User: The target is large ribosomal subunit protein bL9 from Clostridium perfringens: MKVILLQDVKKLGKKGDVINASDGYARNFLFPKKLAQEATDNNLHILNNKKENERRQKLAELEAAQALAADLKDKVIKIDGKAGDNGKLFGAITSKDVAGLIKKQFNVEVDKKKIVMDTIKIAGTYNIEVKLYPEVSTKMKVMVVPVQ

The starting nanobody, numbered sequentially, is: QLQLVESGGGLVQAGGSMRLSCAASGTINIVAMGWHRQAPGKQRELVAKIIGSRTIYDDSVKGRFTISRDNTKNTVYLQMNSLKVEDTAVYYCAALSYSGGWIDYWGQGTQVTVSS

Co-folded model of the target and the binder:
């Protein structure tokens, strides 16, 4: 019989897959353990609506990520860094510091783990990458102005 | 955390106008805001949304509805003109925010009833 998987089942498929199973396997194992349900017309209709809603949600997130990427592109994150005579910073600037500045200056809460940069130890201007969604990132600049 | 508070719904005669408001409480940057509606016996559907400076409308409301946003107050508005009985639905405010990931927020909904 055709069944809809309610969760990932090793060697059978993933949650939401429609597969063929023997009647005995379905009735005596899959259904009692809530691993699957029968693929009736009503259950298939509910499944298809759920998949369409998920697709629409992911599309909306992608569109929002592209818009946010465009808004942030080439924007400059400004920071005053205490430095010595040669421009060497007394305190290094990390992705945690940059995430805090993006929140303060652009009101966007970025996870520091989504910022691709090296630790900044010398005053100057640096290109960084901010990952916002799968396949969506934006390039920003960090401008460290040396101060005494 | 973000809460969406809708206002402005109610009863209106066909051909009339109504303005919905949705205020977002919180400090999180909201990238997209919009309105969805759910008529009796139907699935929730997009009415209008703003993403950045871009506006998107369902074809059934183009020319009659206008979405606008006040970014300083994180408030979105839906001006509904030339209302039809078919516009009767619960209207939901929705927002997409970025905070370490994409987060989807929904209001409780406001009833709009258009009488003939």
């Amino acid at each position: 019989m055709k069944v809809i998987l309610l969760q990932d089942v090793k060697k059978l498929g993933k949650k939401g897959d429609v597969i063929n199973a023997s009647d005995g396997y379905a009735r005596n194992f899959l259904f009692p353990k809530k691993l699957a349900q029968e693929a009736t017309d009503n259950n298939l209709h509910i499944l298809n609506n759920k998949k369409e809603n998920e697709r629409r949600q992911k599309l909306a997130e992608l569109e929002a990520a592209q818009a946010l990427a465009a808004d942030l592109k080439d924007k400059v994150i400004k920071i005053d860094g205490k430095a010595g005579d040669n421009g060497k910073l007394f305190g290094a600037i990390t992705s945690k510091d940059v995430a805090g500045l993006i929140k303060k200056q652009f009101n966007v809460e970025v996870d520091k783990k989504k910022i691709v940069m090296d630790t900044i130890k010398i005053a100057g201007t640096y290109n960084i990458e901010v990952k916002l969604y799968p396949e969506v990132s934006t390039k920003m600049k960090v401008m460290v102005v040396p101060v005494q | 955390q973000l809460q969406l508070v809708e206002s402005g719904g109610g009863l209106v005669q066909a051909g009339g106008s109504m303005r919905l408001s949705c205020a977002a409480s919180g400090t999180i940057n909201i990238v997209a805001m919009g309105w969805h509606r759910q008529a009796p016996g139907k699935q929730r559907e997009l009415v209008a949304k703003i993403i950045g400076s871009r506006t998107i409308y369902d074809d059934s409301v183009k020319g009659r509805f206008t979405i606008s946003r006040d970014n300083t107050k994180n408030t979105v508005y839906l001006q509904m003109n030339s209302l039809k009985v078919e516009d009767t639905a619960v209207y939901y405010c929705a927002a997409l925010s970025y905070s370490g990931g994409w987060i989807d927020y929904w209001g409780q909904g406001t009833q709009v009833t258009v009488s003939s």

Advisor: Every structure and binding outcome discussed here is a computational prediction, not a measurement.

User: What does p.Gly100His do in the binder's CDR3?

Advisor: Computed binding goes down slightly, so Gly100 stays. Either residue forms a backbone hydrogen bond with target Glu109, and the histidine ring adds no contact. Elsewhere, binder Gln43 reaches target Asn49 and Asn53, while binder Asp104 leaves target Gln57.

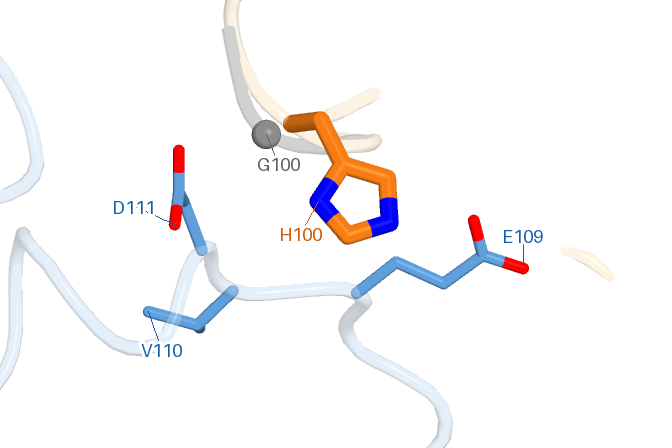
The p.Gly100His edit beside target Glu109, Val110 and Asp111, with the old residue gray, the new one orange and the target blue. The close-ups each come from a single predicted structure, whose polar contacts are dashed; the description keeps to bonds found in a majority of the models.

User: And p.Lys49His, in CDR2?

Advisor: Predicted binding is essentially unchanged, and the baseline stands. Lysine's salt bridge to target Glu63 gives way to a glancing contact with target Ala60. Binder Arg54 pairs with Glu63 instead, which may compensate.

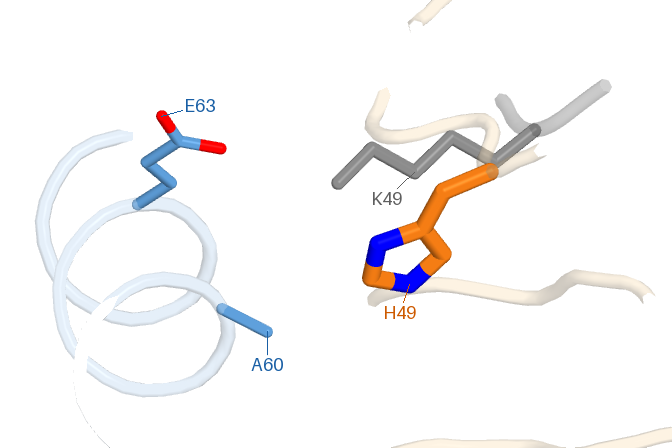
The p.Lys49His edit with target Ala60 and Glu63.

User: What about p.Asn29Ile + p.Ser97Glu, in CDR1 and CDR3?

Advisor: This step is expected to reduce affinity greatly and is dropped. Binder Asn29 hydrogen-bonds to the backbone of target Asn107, whereas Ser97 has no regular partner. The edited binder cannot be placed reliably, so contacts cannot tell us which edit is responsible.

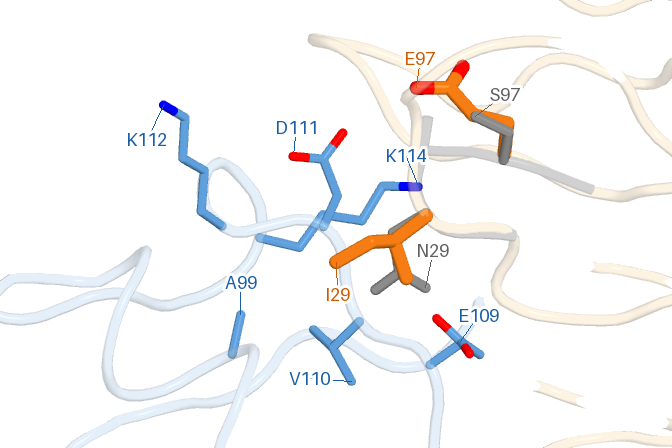
The p.Asn29Ile + p.Ser97Glu edits near target Glu109, Asp111 and Lys112, with the old binder overlaid on the new pose.

User: How does p.Ser97Ala fare?

Advisor: It is slightly superior by the score and becomes the baseline. Neither residue consistently touches the target, but binder Ile51 and Leu96 now rest against Ala64 in a target helix. The effect is probably indirect, perhaps through the shape of CDR3.

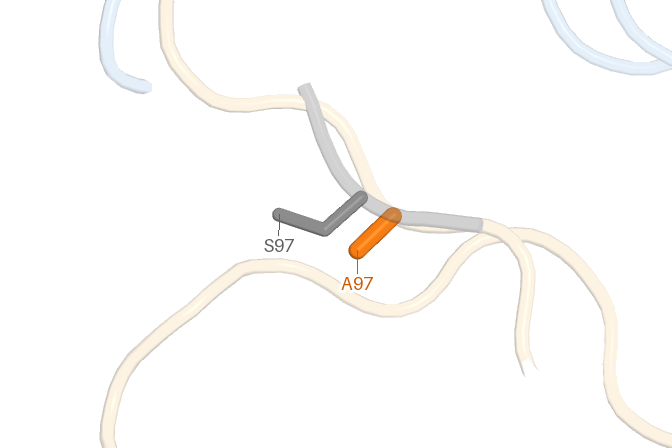
The p.Ser97Ala edit, with no target residue near enough to draw.

User: What happens with p.Tyr98Phe?

Advisor: Computed binding holds level, and Tyr98 remains. Both rings sit against target Leu68, Val108, Val110 and Leu132, with phenylalanine also meeting Glu109. This hydrophobic patch appears to have little need for the hydroxyl.

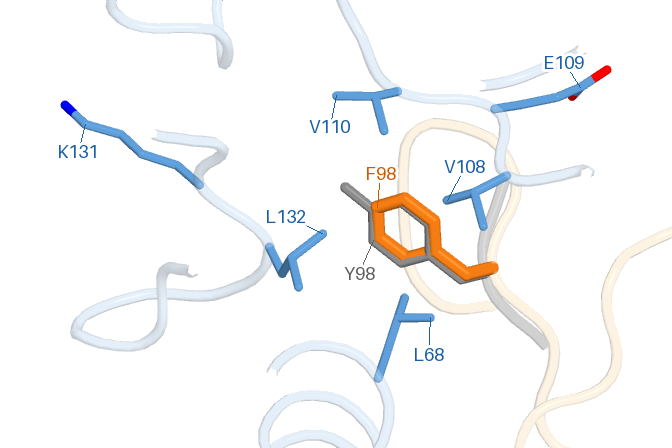
The p.Tyr98Phe edit among target Leu68, Val108, Val110 and Leu132.

User: And p.Asn29Pro + p.Gly101Glu?

Advisor: The pair is predicted to diminish binding and is not kept. The binder docks differently, with Pro29 against target Val110 and Asp111. Proline cannot donate asparagine's hydrogen bond to target Asn107, which may matter. Binder position 101 has no lasting contact either way, though losing glycine could restrict CDR3.

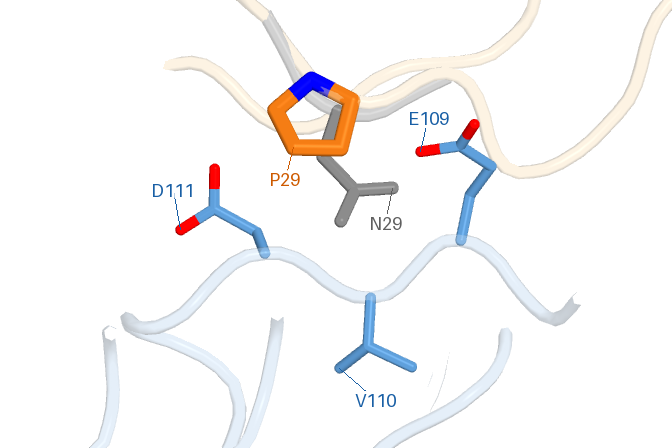
The p.Asn29Pro edit near target Glu109, Val110 and Asp111, with the old binder superimposed on the new pose.

User: What comes of p.Asn29Arg + p.Ile51Leu?

Advisor: Computed binding goes up, and both edits enter the baseline. In place of the bond to target Asn107, the longer Arg29 forms a salt bridge with Asp71, hydrogen-bonds to the Phe106 backbone and lies against Val108. Binder Leu51 covers target Glu63, Ala64 and Ala67, as isoleucine does. The new contacts are arginine's, but either edit could contribute.

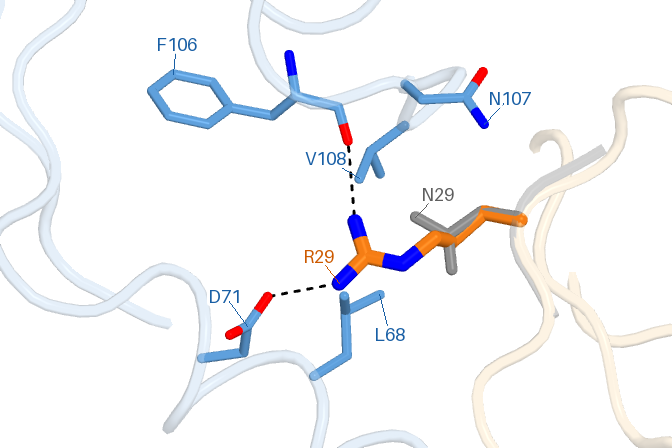
The p.Asn29Arg edit with target Asp71, Phe106, Asn107 and Val108.

User: How about p.Arg29Leu + p.Asp104Thr?

Advisor: This step is expected to enhance affinity, and both edits carry forward. Leu29 gives up arginine's polar bonds but stays against target Val108, a suitable hydrophobic partner. In CDR3, Thr104 hydrogen-bonds to target Gln57, which aspartate simply rests against. That may help offset the losses, which include binder Val31's contact with target Leu68, though the step does not separate the edits.

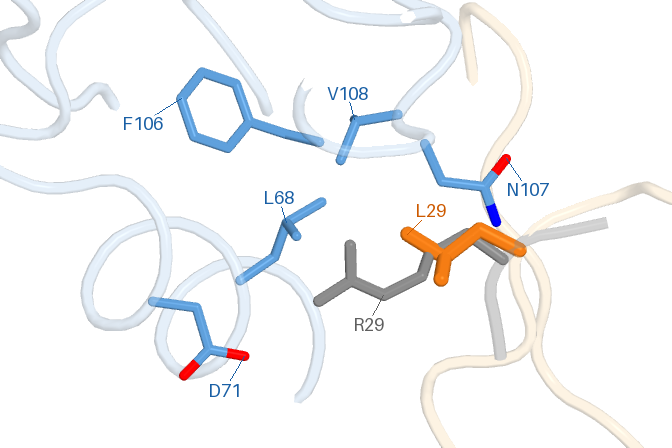
The p.Arg29Leu edit with target Leu68, Asp71, Phe106 and Val108.

User: What does p.Leu29Pro + p.Thr104Asp do?

Advisor: It is far inferior by the score, so the baseline holds. The pose changes: position 29 leaves target Val108 and only grazes Glu109, Val110 and Asp111, while position 104 loses target Gln57. Both Pro29 variants dock differently, suggesting that proline distorts CDR1, although each carries a second edit.

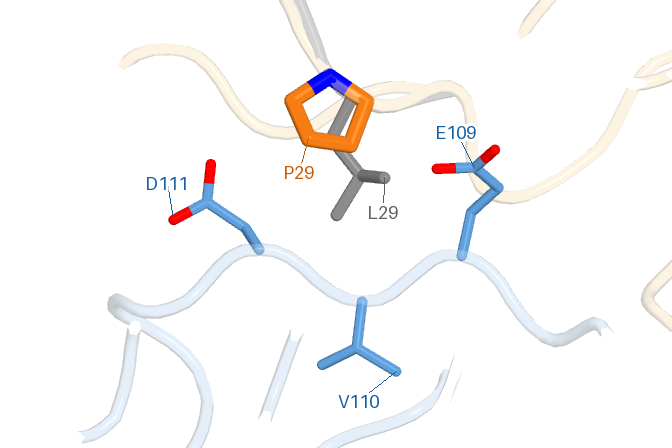
The p.Leu29Pro edit near target Glu109, Val110 and Asp111, with the old binder aligned to the new pose.

User: And p.Arg54His + p.Ser99Arg?

Advisor: Expected affinity hardly moves, and neither edit is adopted. Arg99 replaces serine's hydrogen bond to target Glu109 with a salt bridge. Meanwhile, position 54 loses its faint contact with target Glu63, and binder Leu29 slips off target Val108, so gains and losses may cancel.

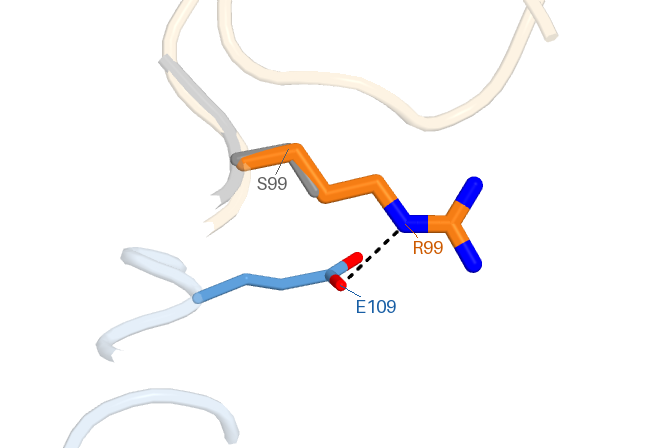
The p.Ser99Arg edit beside target Glu109.

User: What about p.Ser99Asn + p.Thr104Asp?

Advisor: Computed binding goes down sharply, and the pair is discarded. It replaces two hydroxyl-bearing residues that hydrogen-bond to target Glu109 and Gln57. Disturbing both could be costly, but the modelled complex is too uncertain to show what the replacements do.

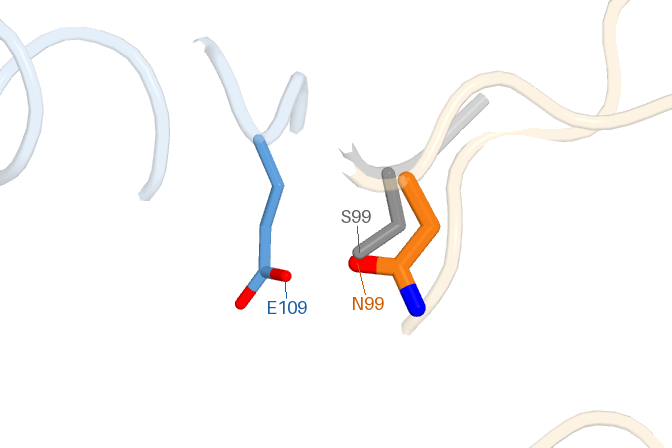
The p.Ser99Asn edit with target Glu109.

User: How does p.Leu51Ile + p.Thr104Asp compare?

Advisor: It is expected to reduce affinity, leaving the baseline in place. Ile51 keeps target Glu63 but loses Ala64 and Ala67, and Asp104 touches target Gln57 without the hydrogen bond. Isoleucine reaches all three helix residues in an earlier baseline, so its fit seems to depend on context.

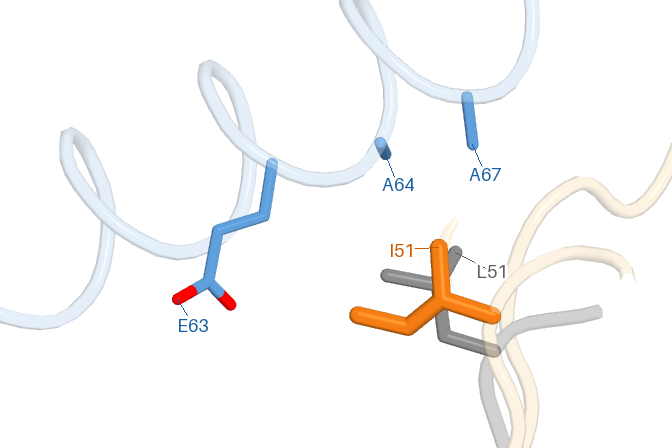
The p.Leu51Ile edit with target Glu63, Ala64 and Ala67.

User: And p.Thr55Glu + p.Thr104Asp?

Advisor: This step is predicted to diminish binding greatly and is set aside. Thr55 in CDR2 has no consistent target partner, Thr104 bonds to target Gln57, and no dependable pose emerges after the edits. Two added negative charges might be unwelcome near target Glu61 and Glu63, but that is conjecture.

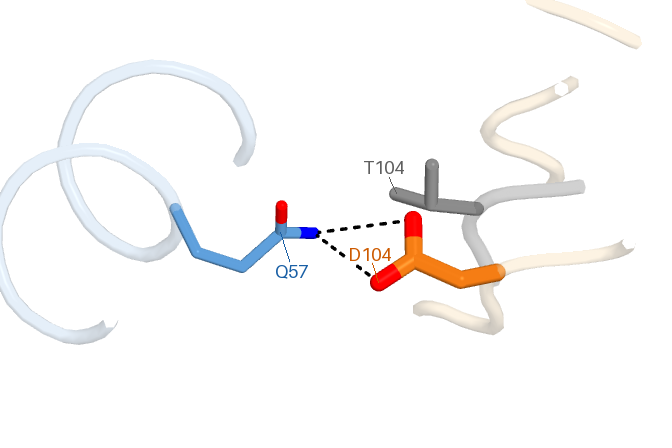
The p.Thr104Asp edit beside target Gln57.

User: What happens with p.Ile30Pro + p.Thr104Asp?

Advisor: The result is about equal by the score, and the baseline stays. Position 30 in CDR1 has no persistent contact before or after, and here Asp104 preserves the hydrogen bond to target Gln57. Binder Leu29 shifts from target Val108 to Asn107 amid other packing changes. Aspartate is therefore tolerable at 104 in some settings.

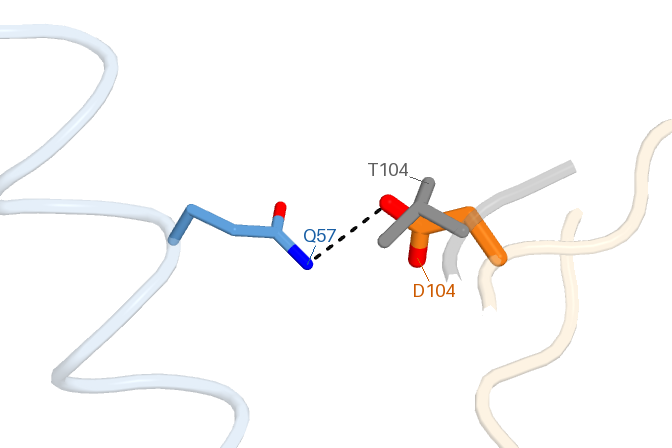
The p.Thr104Asp edit with target Gln57.

User: What does p.Ser99Thr do?

Advisor: Predicted binding stays much the same, so Ser99 is retained. Threonine also offers a hydroxyl and keeps the hydrogen bond to target Glu109, with no apparent benefit from its extra methyl. Binder Tyr98 loses contact with target Val110.

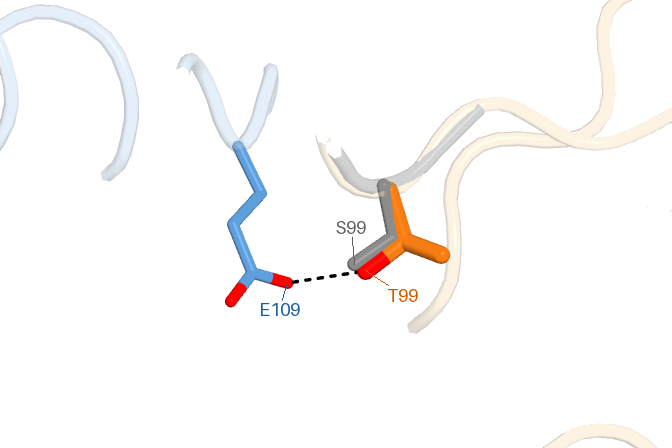
The p.Ser99Thr edit beside target Glu109.

User: And p.Gly100Lys + p.Trp102Arg?

Advisor: Computed binding goes down steeply, and neither edit is kept. In the baseline, Gly100 pairs with the backbone of target Glu109. Trp102 nestles among target Glu61, Ala64, Ala65, Leu68 and Tyr133 and hydrogen-bonds to the Leu132 backbone. Charged arginine probably suits this largely hydrophobic site poorly, but the new placement is unreliable and Lys100 may share the blame.

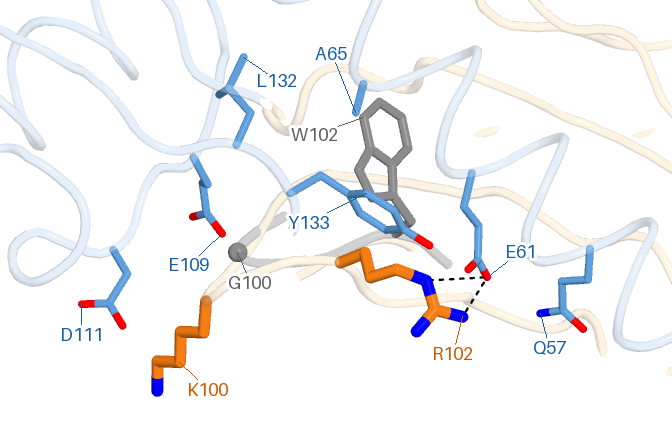
The p.Gly100Lys + p.Trp102Arg edits with target Glu61, Ala65, Glu109, Leu132 and Tyr133.

User: Which design is best overall?

Advisor: The one carrying p.Asn29Leu + p.Ile51Leu + p.Ser97Ala + p.Asp104Thr, which is far superior to the start by the score and has a confidently predicted interface: QLQLVESGGGLVQAGGSMRLSCAASGTILIVAMGWHRQAPGKQRELVAKILGSRTIYDDSVKGRFTISRDNTKNTVYLQMNSLKVEDTAVYYCAALAYSGGWITYWGQGTQVTVSS

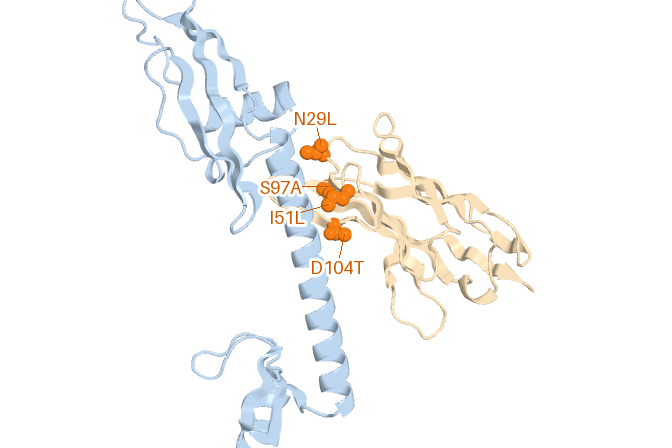
The whole final complex, with the target pale blue, the binder pale orange and side chains that differ from the start as orange spheres.

User: What does this target want from a binder?

Advisor: The predictions favor hydrophobic coverage of the target helix around Ala64 and Leu68, and of nearby Val108, Val110 and Leu132. Binder Trp102 and an aromatic ring at 98, tyrosine or phenylalanine, make the broadest contacts. Aliphatic Leu29, Val31, Leu51 and Leu96 surround them, and alanine is slightly preferred to serine at 97.

Polar contacts complete the favored interface. Binder Lys49 pairs with target Glu63, though histidine is tolerated, and Thr104 bonds to target Gln57. Target Glu109 takes the backbone of binder Gly100 along with serine or threonine at 99, where arginine shows no clear advantage.

The predictions disfavor designs with proline at 29 or arginine replacing Trp102, and most designs with added acidic residues. Those cautions all come from paired edits, so they are less certain for any one residue.